Engineer: The target is the ribonuclease VapC from Nitrosomonadales: MLLIDTDIIIDAGRGDVQAKEFLGQVAAQHILAISTITRLELLAGCRNLREWNLTQIAVRQFTELELTTEISRIAVTLFEHYRLSHGIALADGLIAATALSNGIPLVSKNQRHFRFIENLNLLPYPPTP

The starting design is a 69-residue minibinder: MEEKEKIIKKIEEAIEKIEKLYKEMIEDLKELLKEGADKEEVIEVIDLVEEIFERRIKRLKRLIEELKA

Structure prediction before any mutation:
């Protein structure tokens, strides 16, 4: 199972060839997952009902990992460790906590947002050839 | 040997569920076009759905072939 960060899904849904090829390649080897935070970020970016309905259809192809009590506790711990030192954002903290709680790798365009988090299995994007 | 057949049956059930989800997503996307959603945006999501579907099915079918070998 692989946790996909929001920005890769945005790019793929808008026709970015690299993002679509990446998602296709990893779908051959992994179950693709998203956080509930990713669904909410995608919906928050919708400008009208048509974009909303399109987004809700598109996310059905991913396994959604819901927020849990453990994820909430891990997110608080990440903020205690990294908010002042690295400026960890709320959504990034919850997404990283989801990956840590489920014991799965995370892939993100925003490597700088996550690479300081201890024990997080952050995969490169774009993937190394 | 009975464990291999049990695993193959579970993979076949997963393929059926993925095929059903794919068909439902494509039908819903076509309905959005009829309702006036932007054609270009819907086509890009269709392409993404097809890319992921084809790769998942190919993987699962390959796993069945390997288990039967």
């Amino acid at each position: 199972m692989l946790l996909i960060d929001t920005d890769i899904i945005i790019d793929a849904g808008r026709g970015d060839v690299q993002a679509k090829e990446f998602l296709g390649q990893v779908a051959a080897q992994h179950i693709l997952a998203i956080s509930t935070i990713t669904r909410l970020e995608l919906l928050a970016g919708c400008r009208n009902l048509r974009e909303w309905n399109l987004t809700q259809i598109a996310v059905r192809q991913f396994t959604e990992l819901e927020l849990t009590t453990e994820i909430s506790r891990i997110a608080v711990t990440l903020f205690e460790h990294y908010r002042l030192s690295h400026g960890i954002a709320l959504a990034d903290g919850l997404i990283a906590a989801t990956a840590l709680s489920n014991g799965i790798p995370l892939v993100s365009k925003n490597q700088r947002h996550f690479r300081f988090i201890e024990n997080l299995n952050l995969l490169p994007y774009p993937p190394t050839p | 040997m009975e464990e291999k057949e049990k695993i193959i049956k579970k993979i076949e059930e997963a393929i059926e569920k993925i095929e059903k989800l794919y068909k439902e997503m494509i039908e819903d996307l076509k309905e959005l076009l009829k309702e006036g959603a932007d054609k270009e945006e819907v086509i890009e999501v269709i392409d993404l759905v097809e890319e992921i579907f084809e790769r998942r099915i190919k993987r699962l079918k390959r796993l069945i072939e390997e288990l039967k070998a």

How does it sit?

Analyst: Two binder helices lie against a mostly helical face of the target. On helix 1, M25, D28, L29 and L32 gather around target I57, while E24 and D28 form salt bridges with target R60. The connecting loop meets target R50. On helix 2, V45, L48 and I52 cover a largely nonpolar stretch that includes target A12, L23, A27, L54 and A58. All structures here are computed, and every effect on binding comes from a calculated interface score, not an experiment.

Engineer: What does Y22K/E44K/R55Q do?

Analyst: It ranks about level with the start, which stays the best design so far. Position 22, on helix 1, has no steady target contact either way. On helix 2, K44 trades a salt bridge with target K20 for a hydrogen bond to the backbone of target R14, and Q55 keeps touching target G24 while adding A28. That salt bridge seems dispensable in this combination.

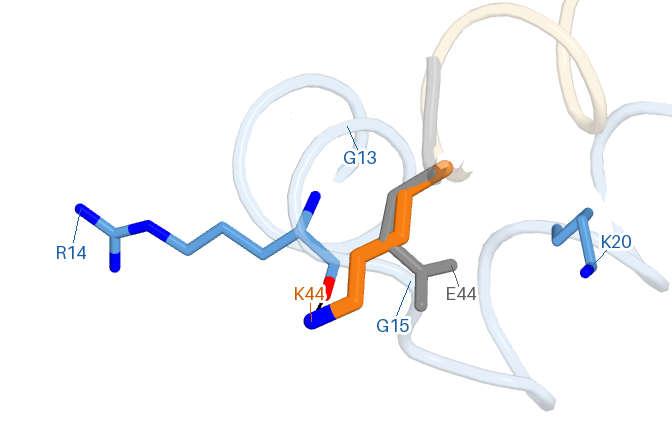
E44K beside target G13, R14, G15 and K20, with the old side chain gray, the new one orange and target residues blue. These views use one predicted model apiece and draw its polar contacts as dashes; the description keeps to bonds found in a majority of the models.

Engineer: And M25I/E41Y/I52L?

Analyst: This mutant is far inferior by the score. I25 loses methionine's contact with target I57, and L52 keeps target L23 but exchanges A27 and Q61 for F62. Y41, on helix 2, removes a negative charge near target E51 and rests against target R14 and L54. Altered nonpolar fit may outweigh that relief.

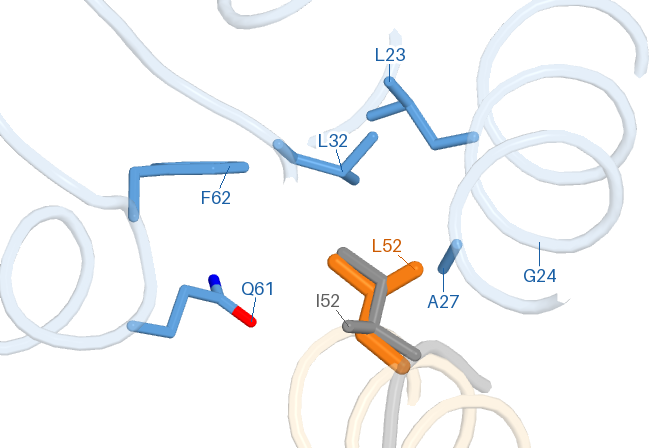
I52L with target L23, A27, L32, Q61 and F62.

Engineer: How does D28M/E41A fare?

Analyst: It is predicted to diminish binding sharply. M28 still lies against target I57 but cannot form aspartate's salt bridge with target R60, a plausible cost. A41 only grazes target L54, so removing the repulsion at 41 is not enough here.

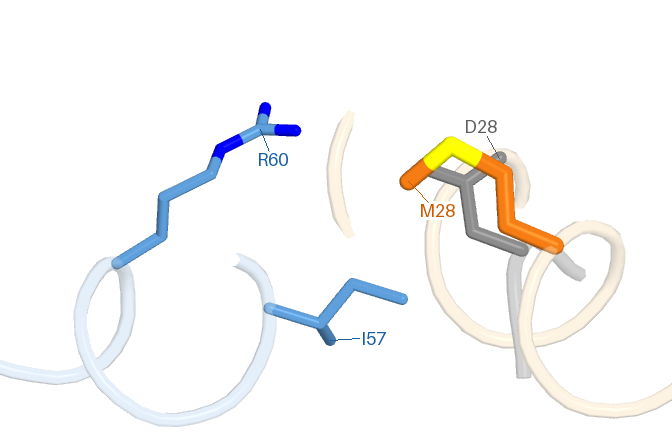
D28M with target I57 and R60.

Engineer: What about E35Y/G36Q/L48T?

Analyst: It ranks much worse, and no reliable pose emerges. E35, late in helix 1, only brushed target R50, while loop residue G36 hydrogen-bonded to it through the backbone. L48 lay against target A12, K20 and L23. Threonine may be too short and polar there, and losing glycine could strain the loop.

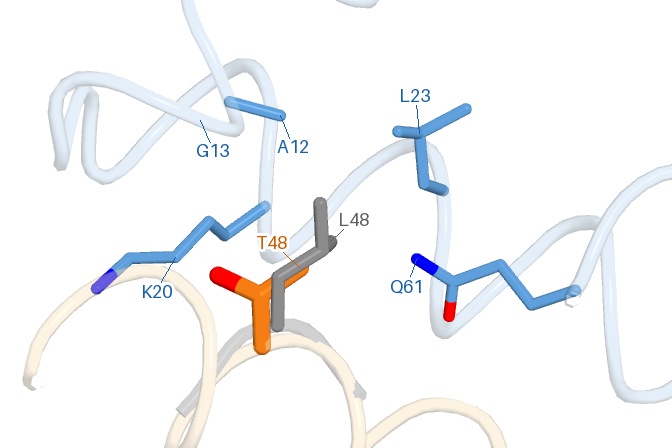
L48T laid onto the earlier pose, near target A12, K20 and L23.

Engineer: Suppose the mutations are M25F/E44Q.

Analyst: Predicted binding falls steeply, and the binder's placement is uncertain. A rigid ring may not fit where flexible M25 met target I57, R60 and Q61. Q44 gives up the charge that paired with target K20, although the mutant carrying K44 tolerates that loss, so I suspect F25 more.

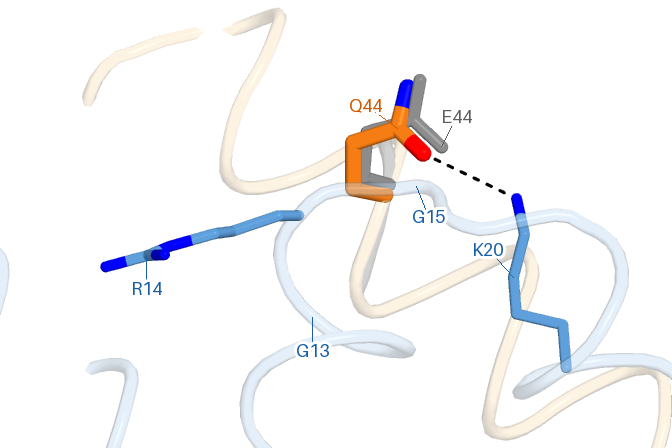
E44Q with target R14, G15 and K20.

Engineer: How does L21H/V42I/D47E compare?

Analyst: By the score, it is greatly inferior to the start. H21, on helix 1, adds a hydrogen bond to the backbone of target R60. On helix 2, I42 sits more closely against target L54, and the longer E47 forms a salt bridge with target K20. Binder E44 loses target R14, but the contacts don't explain so large a drop.

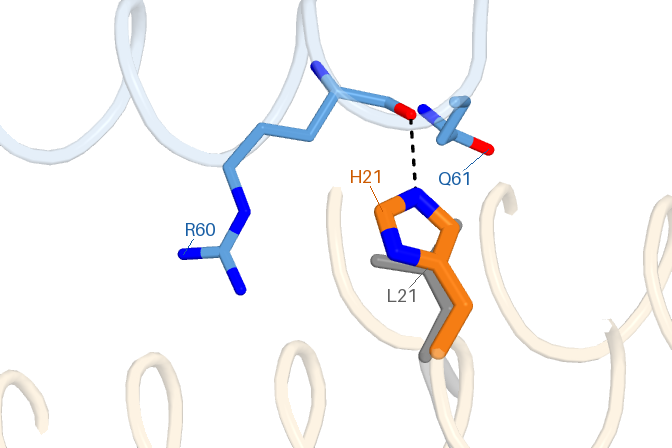
L21H with target R60 and Q61.

Engineer: What happens with M25S/E41R?

Analyst: It is predicted to boost binding and becomes the best design so far, so both mutations carry forward. S25 replaces methionine's broad packing with a hydrogen bond to target Q61. Binder L21 and V49 now reach Q61 too, and I52 shifts from target L23 to target L32. R41 removes the repulsion with target E51 but brings its positive charge near target R14. Serine may give Q61 both room and a polar partner, though the two mutations' effects can't be separated.

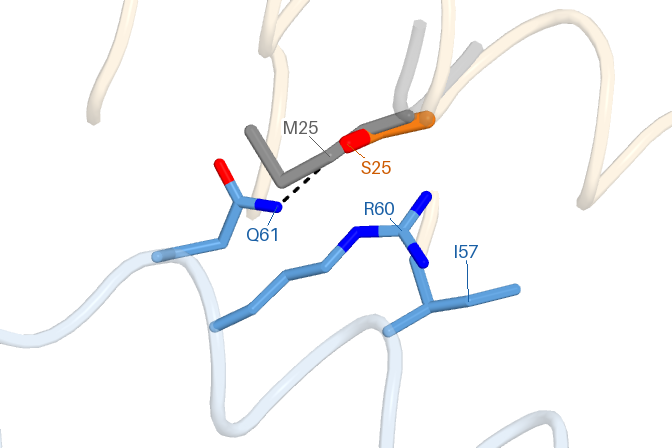
M25S with target I57, R60 and Q61.

Engineer: Does K6E/K10M change anything?

Analyst: The ranking is essentially unchanged, so the M25S/E41R design stays. Both positions lie early in helix 1 and make no lasting target contact before or after, which probably explains the indifference.

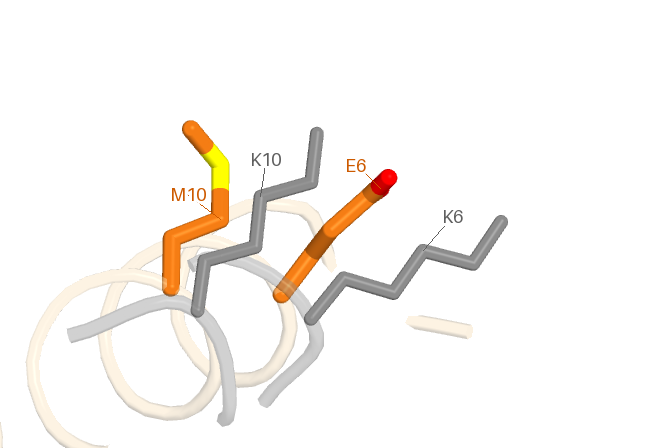
K6E and K10M, with no target residue close enough to draw.

Engineer: And L48K/I52Q/R59N?

Analyst: That ranks far worse, with no dependable pose. Along helix 2, L48 touched target A12, I52 target L32, and R59 target A28 and Q29. Burying lysine and glutamine against nonpolar surface would mean stripping away their water, a likely penalty, and asparagine has less reach than arginine.

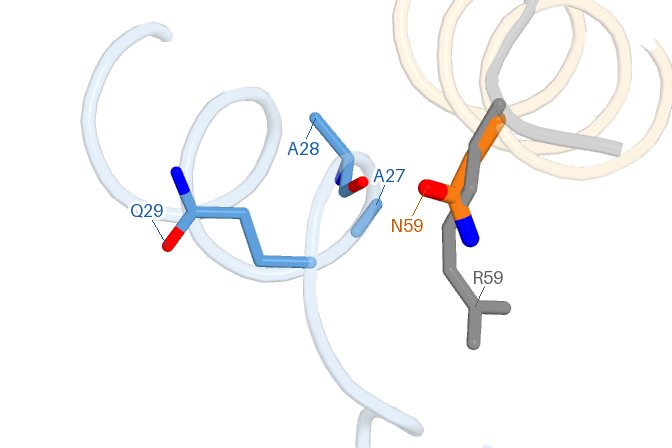
R59N laid onto the earlier pose, near target A27, A28 and Q29.

Engineer: What comes of R41Y/V49Y/R56L?

Analyst: Binding is predicted to diminish greatly, and the complex can't be modelled with confidence. On helix 2, tyrosine may crowd the spot where V49 met target Q61, and leucine's side chain cannot reproduce R56's hydrogen bond to that residue's backbone. Y41 removes the positive charge near target R14, evidently without compensating.

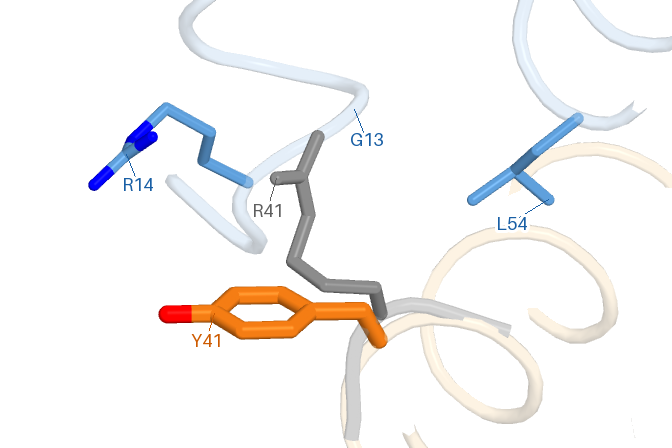
R41Y laid onto the earlier pose, near target G13, R14 and L54.

Engineer: Where does E24D/I52M land?

Analyst: It is inferior by the score to the best design so far. Position 24, on helix 1, now only skims target R60 with either acid. M52 leaves target L32 for Q61 and F62, and binder L48 loses target A12. Methionine may seat helix 2 less well than branched isoleucine does.

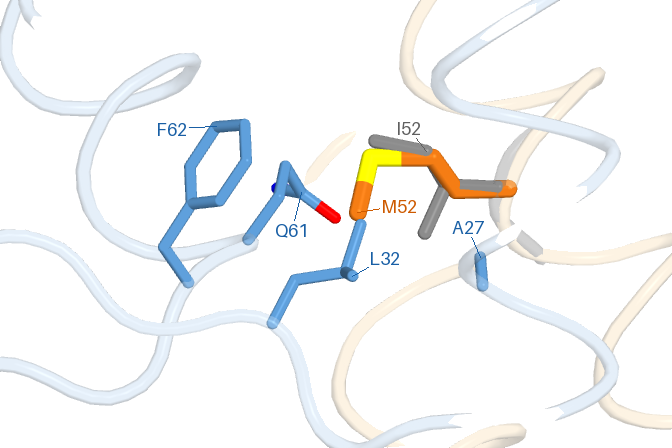
I52M with target A27, L32, Q61 and F62.

Engineer: And I52V/R55T/R56T?

Analyst: This mutant ranks worse. All three side chains on helix 2 get shorter. V52 no longer reaches target L32, T55 keeps target A27 and A28 but loses G24, and T56 drops the hydrogen bond to target Q61. Binder L48 again loses target A12. Lost reach is a reasonable explanation.

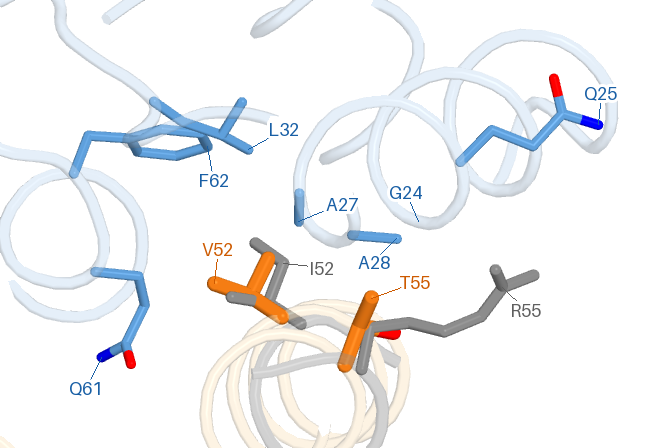
R55T and I52V with target G24, A27, A28, L32 and Q61.

Engineer: What does S25P/E35W/E44L give?

Analyst: It is far inferior by the score and has no convincing pose. Proline removes serine's hydrogen bond to target Q61 and could kink helix 1. Tryptophan adds bulk where the backbone of E35 bonded to target R50, and leucine offers no polar group beside target R14 and G15. Any of these could contribute.

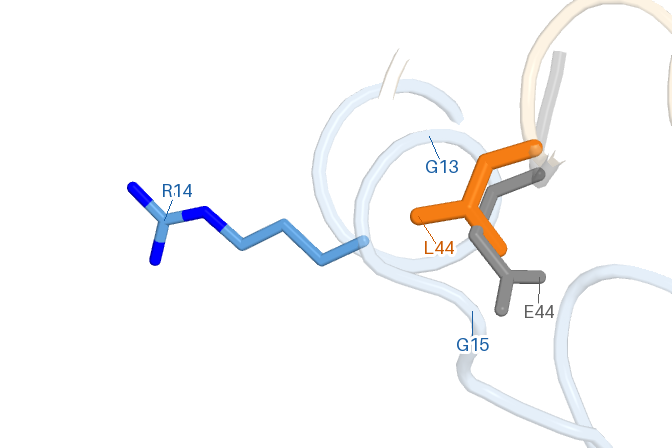
E44L with target G13, R14 and G15.

Engineer: How about I52M/R55E?

Analyst: It is predicted to diminish binding. M52 keeps target L32 this time and adds Q61 and F62, while E55 loses target G24 and A27, retaining only A28. Binder L48 loses target A12 in both mutants carrying M52, which suggests that position 52 influences how its neighbour one turn away sits.

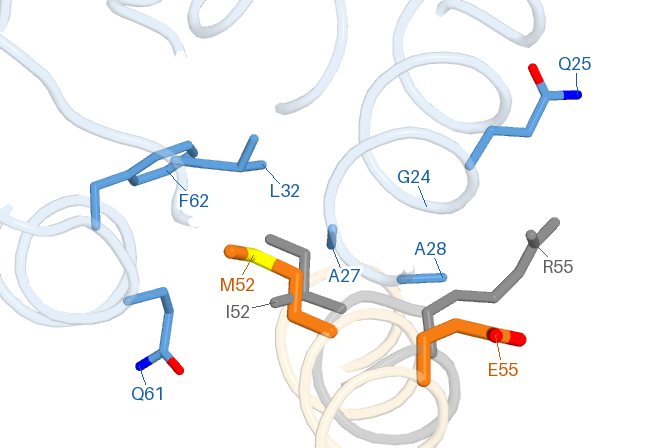
R55E and I52M with target G24, A27, A28, L32, Q61 and F62.

Engineer: And L29M/L48F/R56A?

Analyst: It ranks much worse. M29, on helix 1, keeps target I57 and adds L54. F48 turns from target A12 toward A58, Q61 and F62, and A56 loses the hydrogen bond to target Q61. Binder E44 also parts from target R14 and G15, and I52 from target L32. The ring may make its new contacts by displacing helix 2.

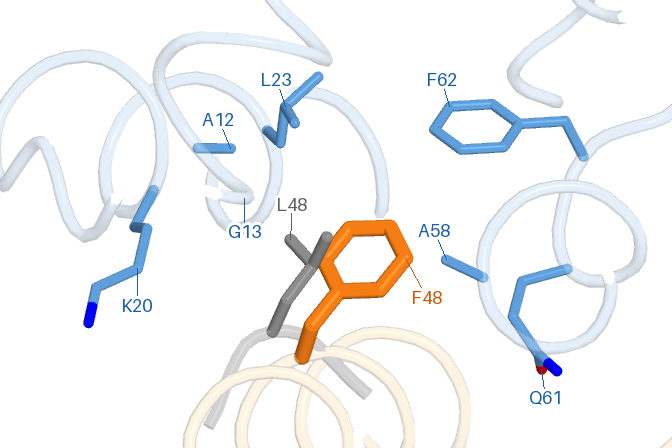
L48F with target A12, L23, A58, Q61 and F62.

Engineer: What is the result for L32M/R41K/D47E?

Analyst: By the score, it is inferior. Binder M32, on helix 1, adds target R50 to its contacts with N53 and L54. K41 forms a salt bridge with target E51 but sits near the positive target R47, and E47 preserves aspartate's pairing with target K20. Binder D28 loses target I57 and V45 loses target A58, so looser central packing may offset the gains.

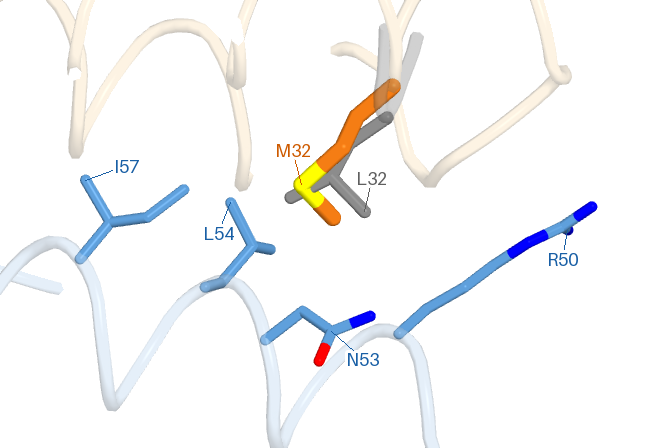
Binder L32M with target R50, N53, L54 and I57.

Engineer: How does S25F/R56M do?

Analyst: Predicted binding drops heavily, and the binder adopts a different pose. F25 now lies against target S72 and L94, and M56 against target L40, E41 and A44. Neither side chain can make its predecessor's hydrogen bond to target Q61, which may be why the original arrangement gives way.

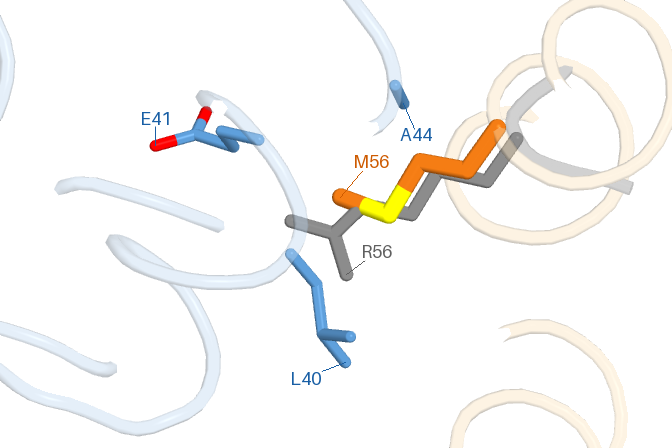
R56M near target L40, E41 and A44, with the old binder laid onto the new pose.

Engineer: What about E24D/E44H/R62E?

Analyst: It is superior by the score and becomes the best design so far. H44 keeps contact with target R14 and G15 and adds a hydrogen bond to the R14 backbone. D24 no longer brushes target R60, and position 62, late in helix 2, has no steady contact either way. Histidine's bond is a candidate explanation, but K44 makes one too in a mutant with no net gain, and the shift in overall charge could also matter.

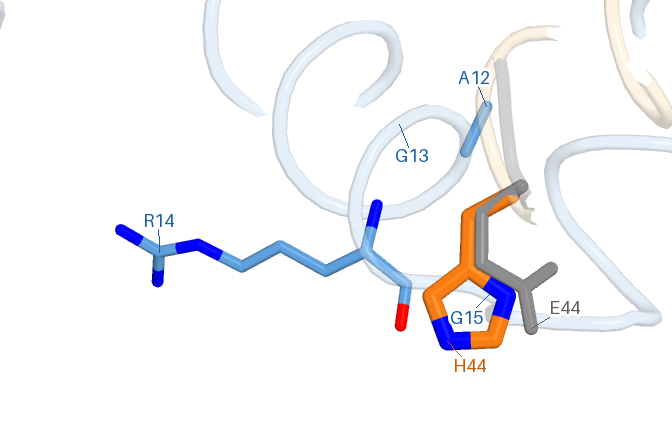
E44H with target A12, G13, R14 and G15.

Engineer: Which design is best overall?

Analyst: That one, carrying E24D/M25S/E41R/E44H/R62E. It ranks far better than the start and has a confidently predicted interface: MEEKEKIIKKIEEAIEKIEKLYKDSIEDLKELLKEGADKERVIHVIDLVEEIFERRIKRLKELIEELKA

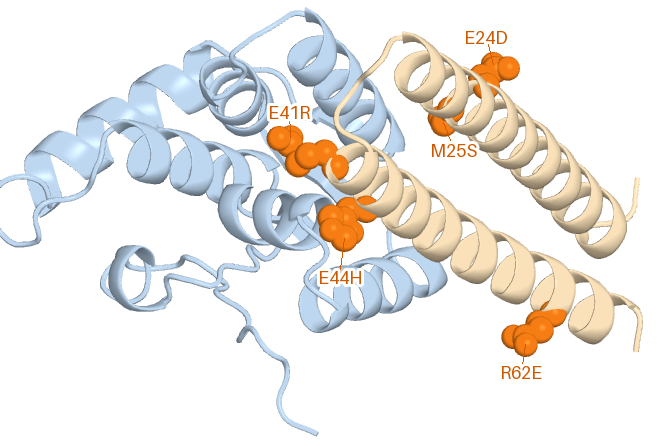
The final complex, with the target pale blue, the binder pale orange and side chains that differ from the start as orange spheres.

Engineer: So what does this target want from a binder?

Analyst: The predictions favor an aliphatic core: binder L29, L32 and V45 over target L54, I57 and A58, with L48 against target A12 and L23, and I52 against target L32. Around it, they favor small, polar S25 and long R56 hydrogen-bonding to target Q61, acidic D28 paired with target R60, and H44 at the backbone of target R14. R41 is accepted despite a like charge nearby, while positions 6, 10 and 22 appear tolerant.

They disfavor bulky residues or proline at 25 and loss of the acid at 28, and every mutant that replaces L48, I52 or R56 ranks worse. Since the mutations come in groups, these preferences are inferences, but extra contacts that disturb the existing fit look like a poor trade.